# Reading a nanobody interface on endoribonuclease L-PSP

Our target is an archaeal endoribonuclease L-PSP, or possibly one domain of it, and our binder is a nanobody. The structures and binding outcomes are computational estimates, and none has been measured.

Target sequence: MQEITTDDVPEALGPYSQGIVSGDTVHVSGKTGVDPDTGEAPESVAEQTTQTLANVATVLKAAGTTANAIVTATVYITDMDDYDAVNEAYRSFLSEPYPARTCVEVSRLPAPLDVEITVTAELNDD

Starting nanobody: QVQLVESGGGLVQAGGSLRLSCAASGFTYPIYRMAWYRQAPGKEREWVAAIYIGIGLTRYADSVKGRFTISRDNAKNTVYLQMNSLKPEDTAVYYCNVRTVVSDTDTENYWGQGTQVTVSA

Numbering runs sequentially along each chain and follows no antibody scheme.

The starting design surrounds target Asp125, an acidic residue in the C-terminal tail. Binder Arg33 in CDR1 and Arg59 in CDR2 form salt bridges with it, Tyr52 and framework Tyr37 make hydrogen bonds, and framework Trp47 rests against it. Nearby, binder Ile55 meets the target's N-terminal strand. CDR3 covers a helix and loop, where binder Val101 lies against target Lys61 and binder Asp104 pairs with that lysine's charge.

Each candidate is made from the reference, the best design so far, and compared with it. All mutations are in the binder.

## 1. Ala50 to Gln and Tyr52 to Phe

The binder with these CDR2 mutations is predicted to be a weaker hit than the reference. Ala50 only grazes target Asp125, while Tyr52 hydrogen-bonds to it and lies against target Gly64 and Leu123. The candidate cannot be placed reliably. Phenylalanine lacks the hydroxyl for that bond, and glutamine may crowd the site, but we cannot separate the two effects.

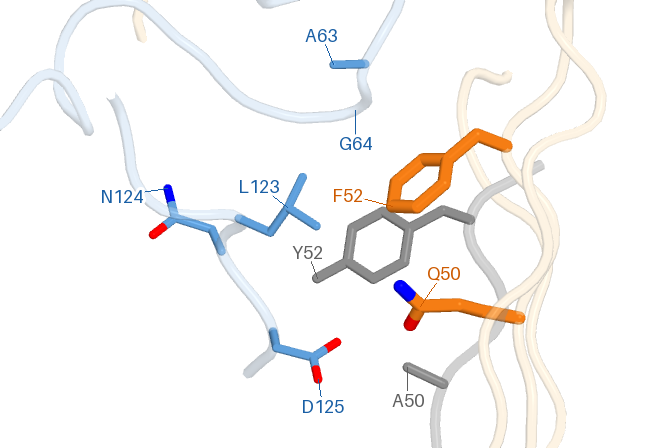
Tyr52 to Phe and Ala50 to Gln near target Gly64, Leu123 and Asp125, with old side chains gray, new ones orange and target residues blue. Here and below, any dashes link polar atoms that lie close in one sampled model; the text counts only contacts that most of the models share.

## 2. Gly54 to Val and Thr100 to Ser

For this pair, predicted binding to the target is higher. In CDR2, valine turns a glancing contact with target Ala62 into nonpolar packing. Position 100 in CDR3 has no steady contact either way, and binder Arg59 loses its packing against target Asp24. Valine offers a plausible explanation, but it is not tested alone. Both mutations enter the reference.

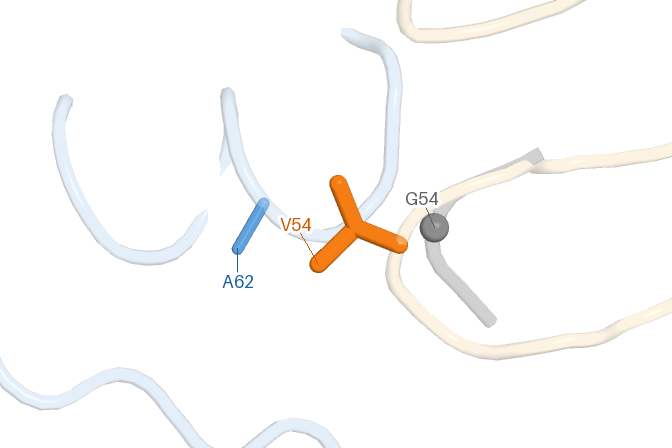
Gly54 to Val beside target Ala62.

## 3. Arg33 to Phe and Val101 to Gln

For binding to the target, this combination is predicted to be strongly detrimental. Phenylalanine cannot replace arginine's salt bridge and hydrogen bond to target Asp125, and glutamine puts a polar group where valine meets target Lys61. No dependable binding mode emerges, and either change could be responsible.

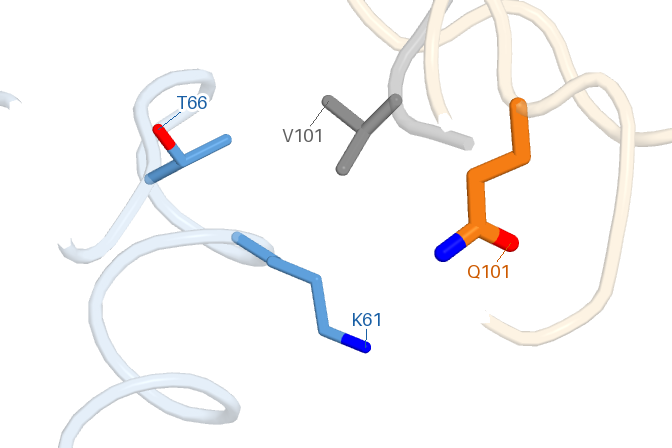
Val101 to Gln near target Lys61 and Thr66, with the candidate laid onto the reference pose.

## 4. Arg33 to Gln and Val101 to Ile

As far as predicted binding goes, these mutations are roughly neutral. Gln33 only brushes target Asp125, so the salt bridge is gone. The larger Ile101 extends from target Lys61 to Gly64, Thr65 and Thr66, while binder Trp47 and Tyr52 lose some packing. Gains at 101 may offset losses at 33, so that salt bridge is not indispensable in every setting. The reference stays.

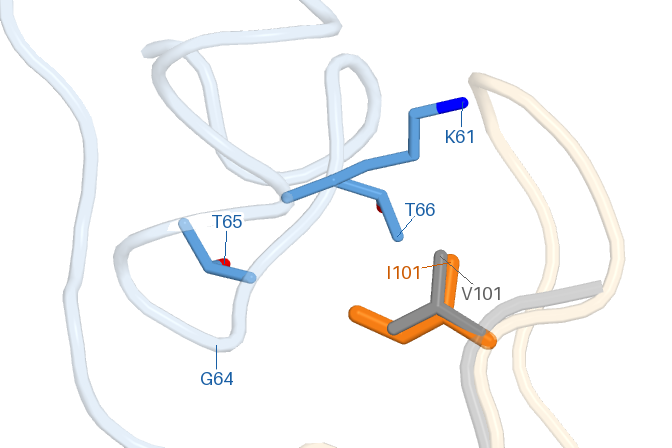
Val101 to Ile among target Lys61, Gly64, Thr65 and Thr66.

## 5. Leu57 to Ser and Asp104 to Tyr

Carrying these mutations, the binder forms a predicted interaction that roughly matches that of the reference. The pose, however, changes. In CDR2, Leu57 lightly touches target Gln2, Val21 and Leu123, whereas Ser57 hydrogen-bonds to target Glu47 and the Glu43 backbone. Tyr104 gives up aspartate's links to target Lys61 and Ala67 and merely skims Phe93 and Leu94. We learn little about either residue in the original pose, and keep neither mutation.

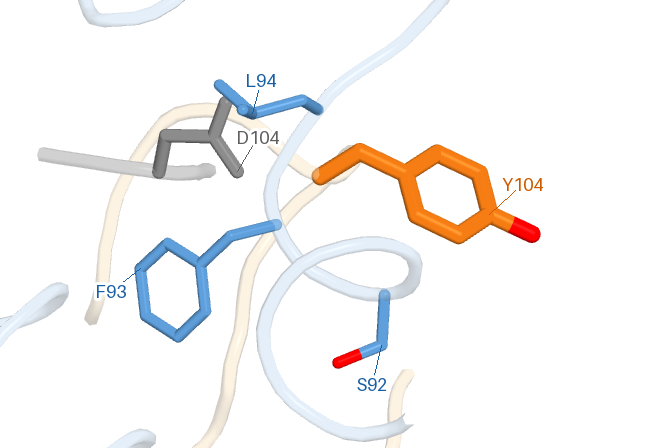
Asp104 to Tyr near target Ser92, Phe93 and Leu94, with the old binder laid onto the new pose.

## 6. Arg33 to Asn and Thr107 to Val

This binder is a weaker predicted hit than the reference. Asparagine is short and uncharged, so it cannot reproduce the salt bridge to target Asp125. Thr107 in CDR3 has only marginal contact with target Thr66. The new pose is uncertain, and the loss of arginine is the likelier cause, though unproven.

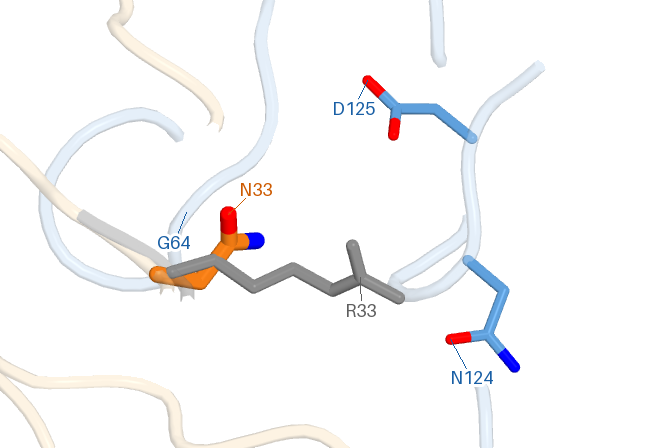
Arg33 to Asn near target Gly64, Asn124 and Asp125.

## 7. Arg33 to Ser and Asp104 to Leu

With these mutations, expected binding is lower. Together they remove the charges that pair with target Asp125 and Lys61. Leucine might suit target Ala57 and Phe93, which Asp104 touches, but the model finds no trustworthy arrangement in which to check this.

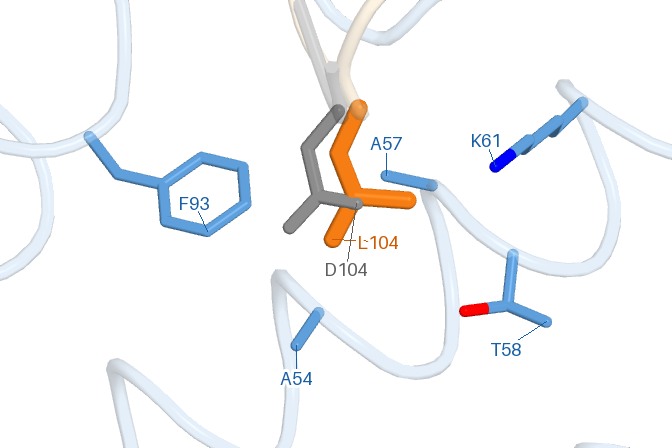
Asp104 to Leu near target Ala57, Lys61 and Phe93.

## 8. Tyr52 to Met and Ile55 to His

For modelled binding, this pair is very detrimental. Methionine lacks tyrosine's ring and its hydroxyl for target Asp125. Histidine is more polar than Ile55, which nestles against target Gln2, Ile4 and Ala63. The complex is no longer well defined, perhaps because two parts of the CDR2 contact are disturbed at once.

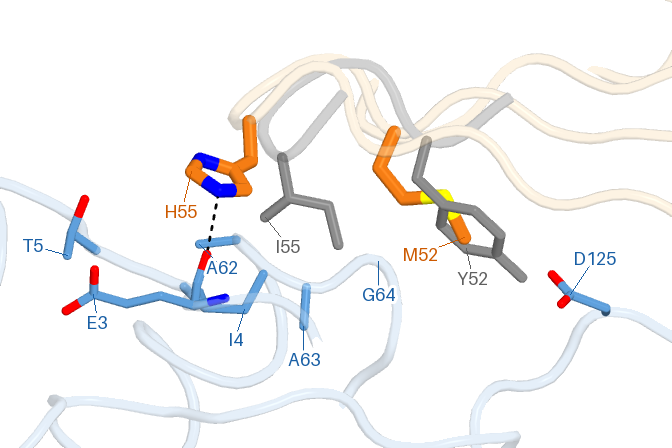
Ile55 to His and Tyr52 to Met near target Ile4, Ala63, Gly64 and Asp125.

## 9. Arg99 to Val and Thr105 to Val

As far as binding goes, these CDR3 mutations are predicted to be highly detrimental. Arg99 hydrogen-bonds to the backbone of target Asn124, which a valine side chain cannot do. Thr105 bonds to target Thr66 and Asn68 through its backbone, which valine could in principle preserve. This points toward Arg99, but we have neither a reliable pose nor a single mutation to confirm it.

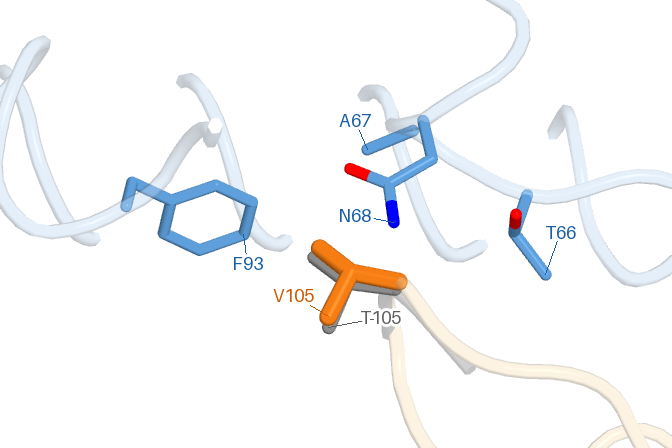
Thr105 to Val near target Thr66, Ala67, Asn68 and Phe93.

## 10. Arg33 to Asp

Carrying this mutation, the binder is expected to interact far more weakly than the reference, and it has no settled position on the target. Here one change accounts for the result. A negative side chain replaces the positive partner of target Asp125, probably turning attraction into repulsion.

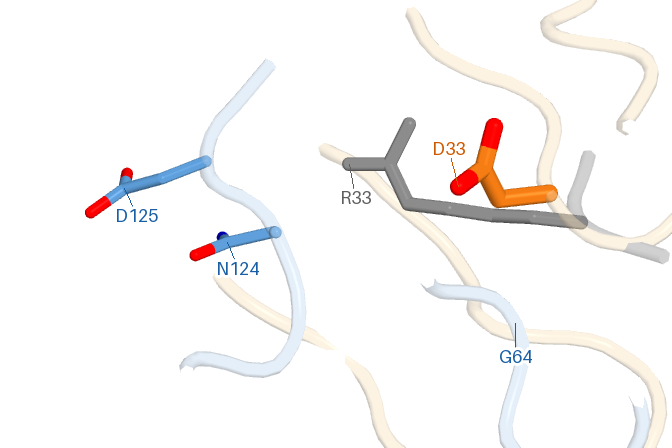
Arg33 to Asp near target Gly64, Asn124 and Asp125.

## 11. Tyr52 to Val and Arg59 to Lys

The binder with this pair is predicted to be a weaker hit than the reference. Valine lacks tyrosine's reach and its hydrogen bond to target Asp125. Lysine keeps the charge, but not the broad guanidinium group with which Arg59 bridges target Asp24 and Asp125. Either loss could matter, and the placement is too uncertain to tell.

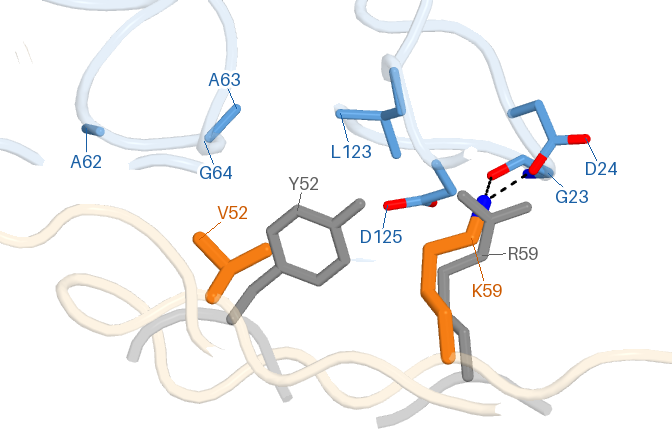
Arg59 to Lys and Tyr52 to Val near target Asp24, Gly64, Leu123 and Asp125.

## 12. Arg33 to Phe and Ile55 to Gly

For these mutations, computed binding is much lower. Phenylalanine again removes a charged partner of target Asp125. Glycine takes away the side chain lying against target Gln2, Ile4 and Ala63, and may loosen CDR2. No convincing complex is found, and we cannot divide the cost between them.

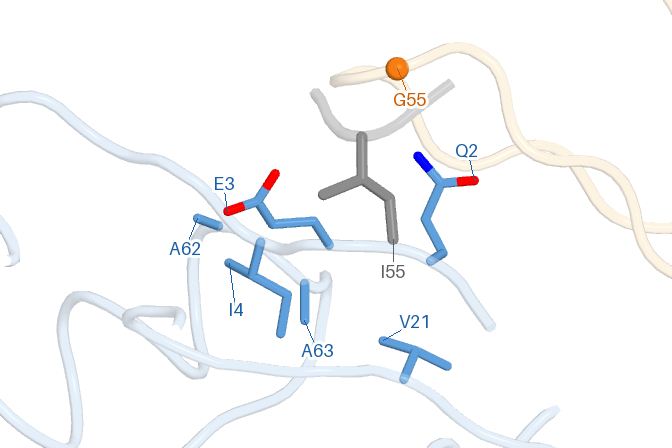
Ile55 to Gly near target Gln2, Ile4 and Ala63, with the candidate laid onto the reference pose.

## 13. Val54 to Gly and Asn109 to Asp

For predicted binding, this combination is about neutral. Restoring glycine reduces the contact with target Ala62 to a light touch, and position 109 in CDR3 has no steady contact before or after. This cautions us against crediting Val54 alone for the gain in candidate 2. The reference keeps Val54 and Asn109.

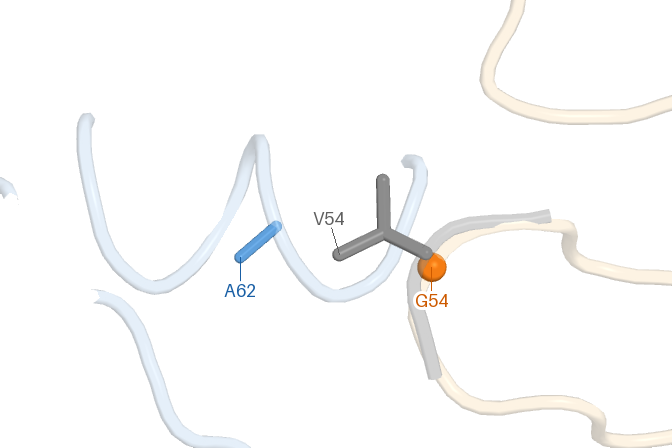
Val54 to Gly beside target Ala62.

## 14. Val101 to Pro

As far as binding goes, this mutation is predicted to be strongly beneficial. Proline lies against target Lys61 just as valine does, while binder Tyr32 and Thr105 lose packing against target Gly64 and Asn68, respectively. The contacts therefore do not explain the gain. Proline restricts the backbone and may hold CDR3 in a suitable shape. It joins the reference.

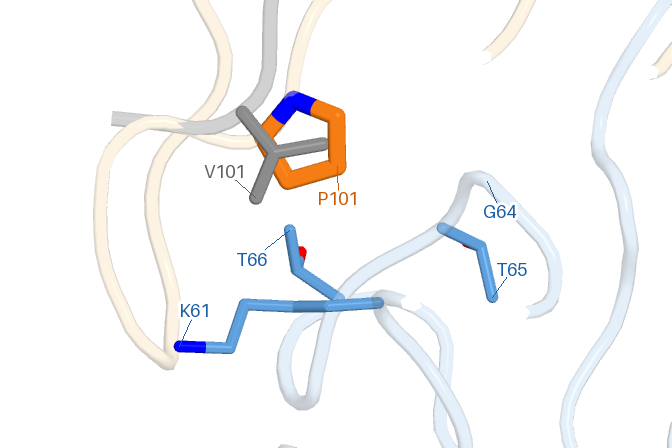
Val101 to Pro near target Lys61, Gly64, Thr65 and Thr66.

## 15. Asp104 to Tyr and Asp106 to Glu

Carrying these CDR3 mutations, the binder forms a stronger predicted interaction than the reference. Tyr104 gives up the salt bridge to target Lys61, but keeps the backbone hydrogen bond to Ala67 and covers Ala54 as well as Ala57 and Phe93. An aromatic ring plausibly suits this nonpolar patch. Position 106 remains peripheral, just reaching target Thr66.

Elsewhere, binder Arg99 gains a salt bridge to target Asp125 and Pro101 gains contact with target Thr65, while Thr105 loses its bond to target Thr66. Tyr104 also appears in candidate 5, with different companions and a different outcome, so the credit belongs to the pair in this setting. Both mutations are kept.

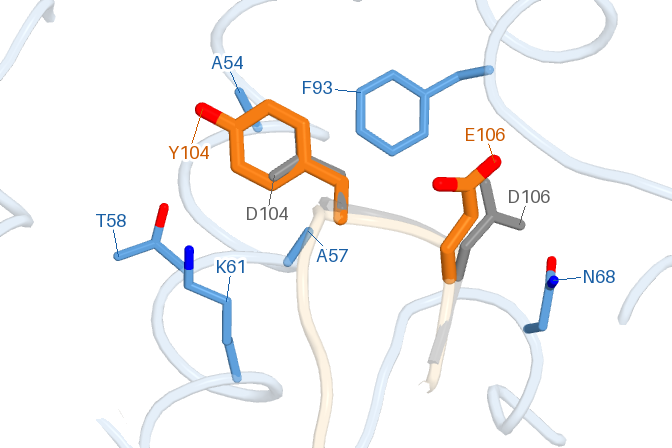
Asp104 to Tyr and Asp106 to Glu near target Ala54, Ala57, Lys61, Asn68 and Phe93.

## What this target wants

Candidate 15 is the best overall, with a confidently modelled interface and far better predicted binding than the start. It carries Val54, Ser100, Pro101, Tyr104 and Glu106.

Final nanobody: QVQLVESGGGLVQAGGSLRLSCAASGFTYPIYRMAWYRQAPGKEREWVAAIYIVIGLTRYADSVKGRFTISRDNAKNTVYLQMNSLKPEDTAVYYCNVRSPVSYTETENYWGQGTQVTVSA

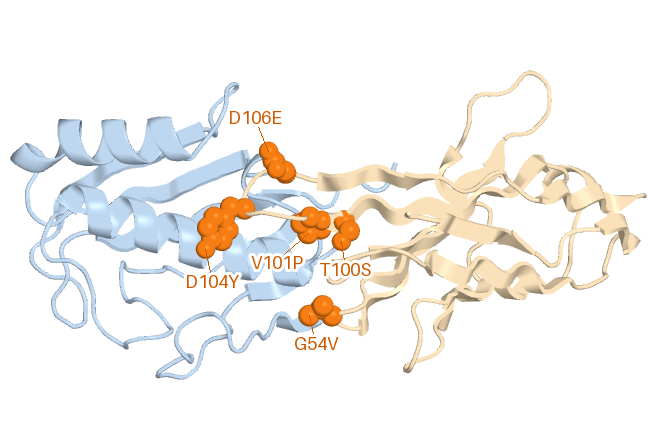
The final complex, with the target pale blue, the binder pale orange and side chains that differ from the start as orange spheres.

The predictions favor positive charge and hydrogen-bond donors around target Asp125, supplied by binder Arg33, Arg59, Arg99, Tyr37 and Tyr52, with Trp47 alongside. They favor nonpolar Ile55 against the target's N-terminal strand, although this position, like most, is only changed in pairs. In CDR3 they favor proline at 101, the clearest single gain, and, in that setting with Glu106, an aromatic residue at 104 against target Ala54, Ala57 and Phe93.

Above all, the predictions argue against an acidic residue at binder position 33. More tentatively, they discourage replacing Tyr52, Ile55, Arg59 or Arg99, since every candidate that does so fares worse.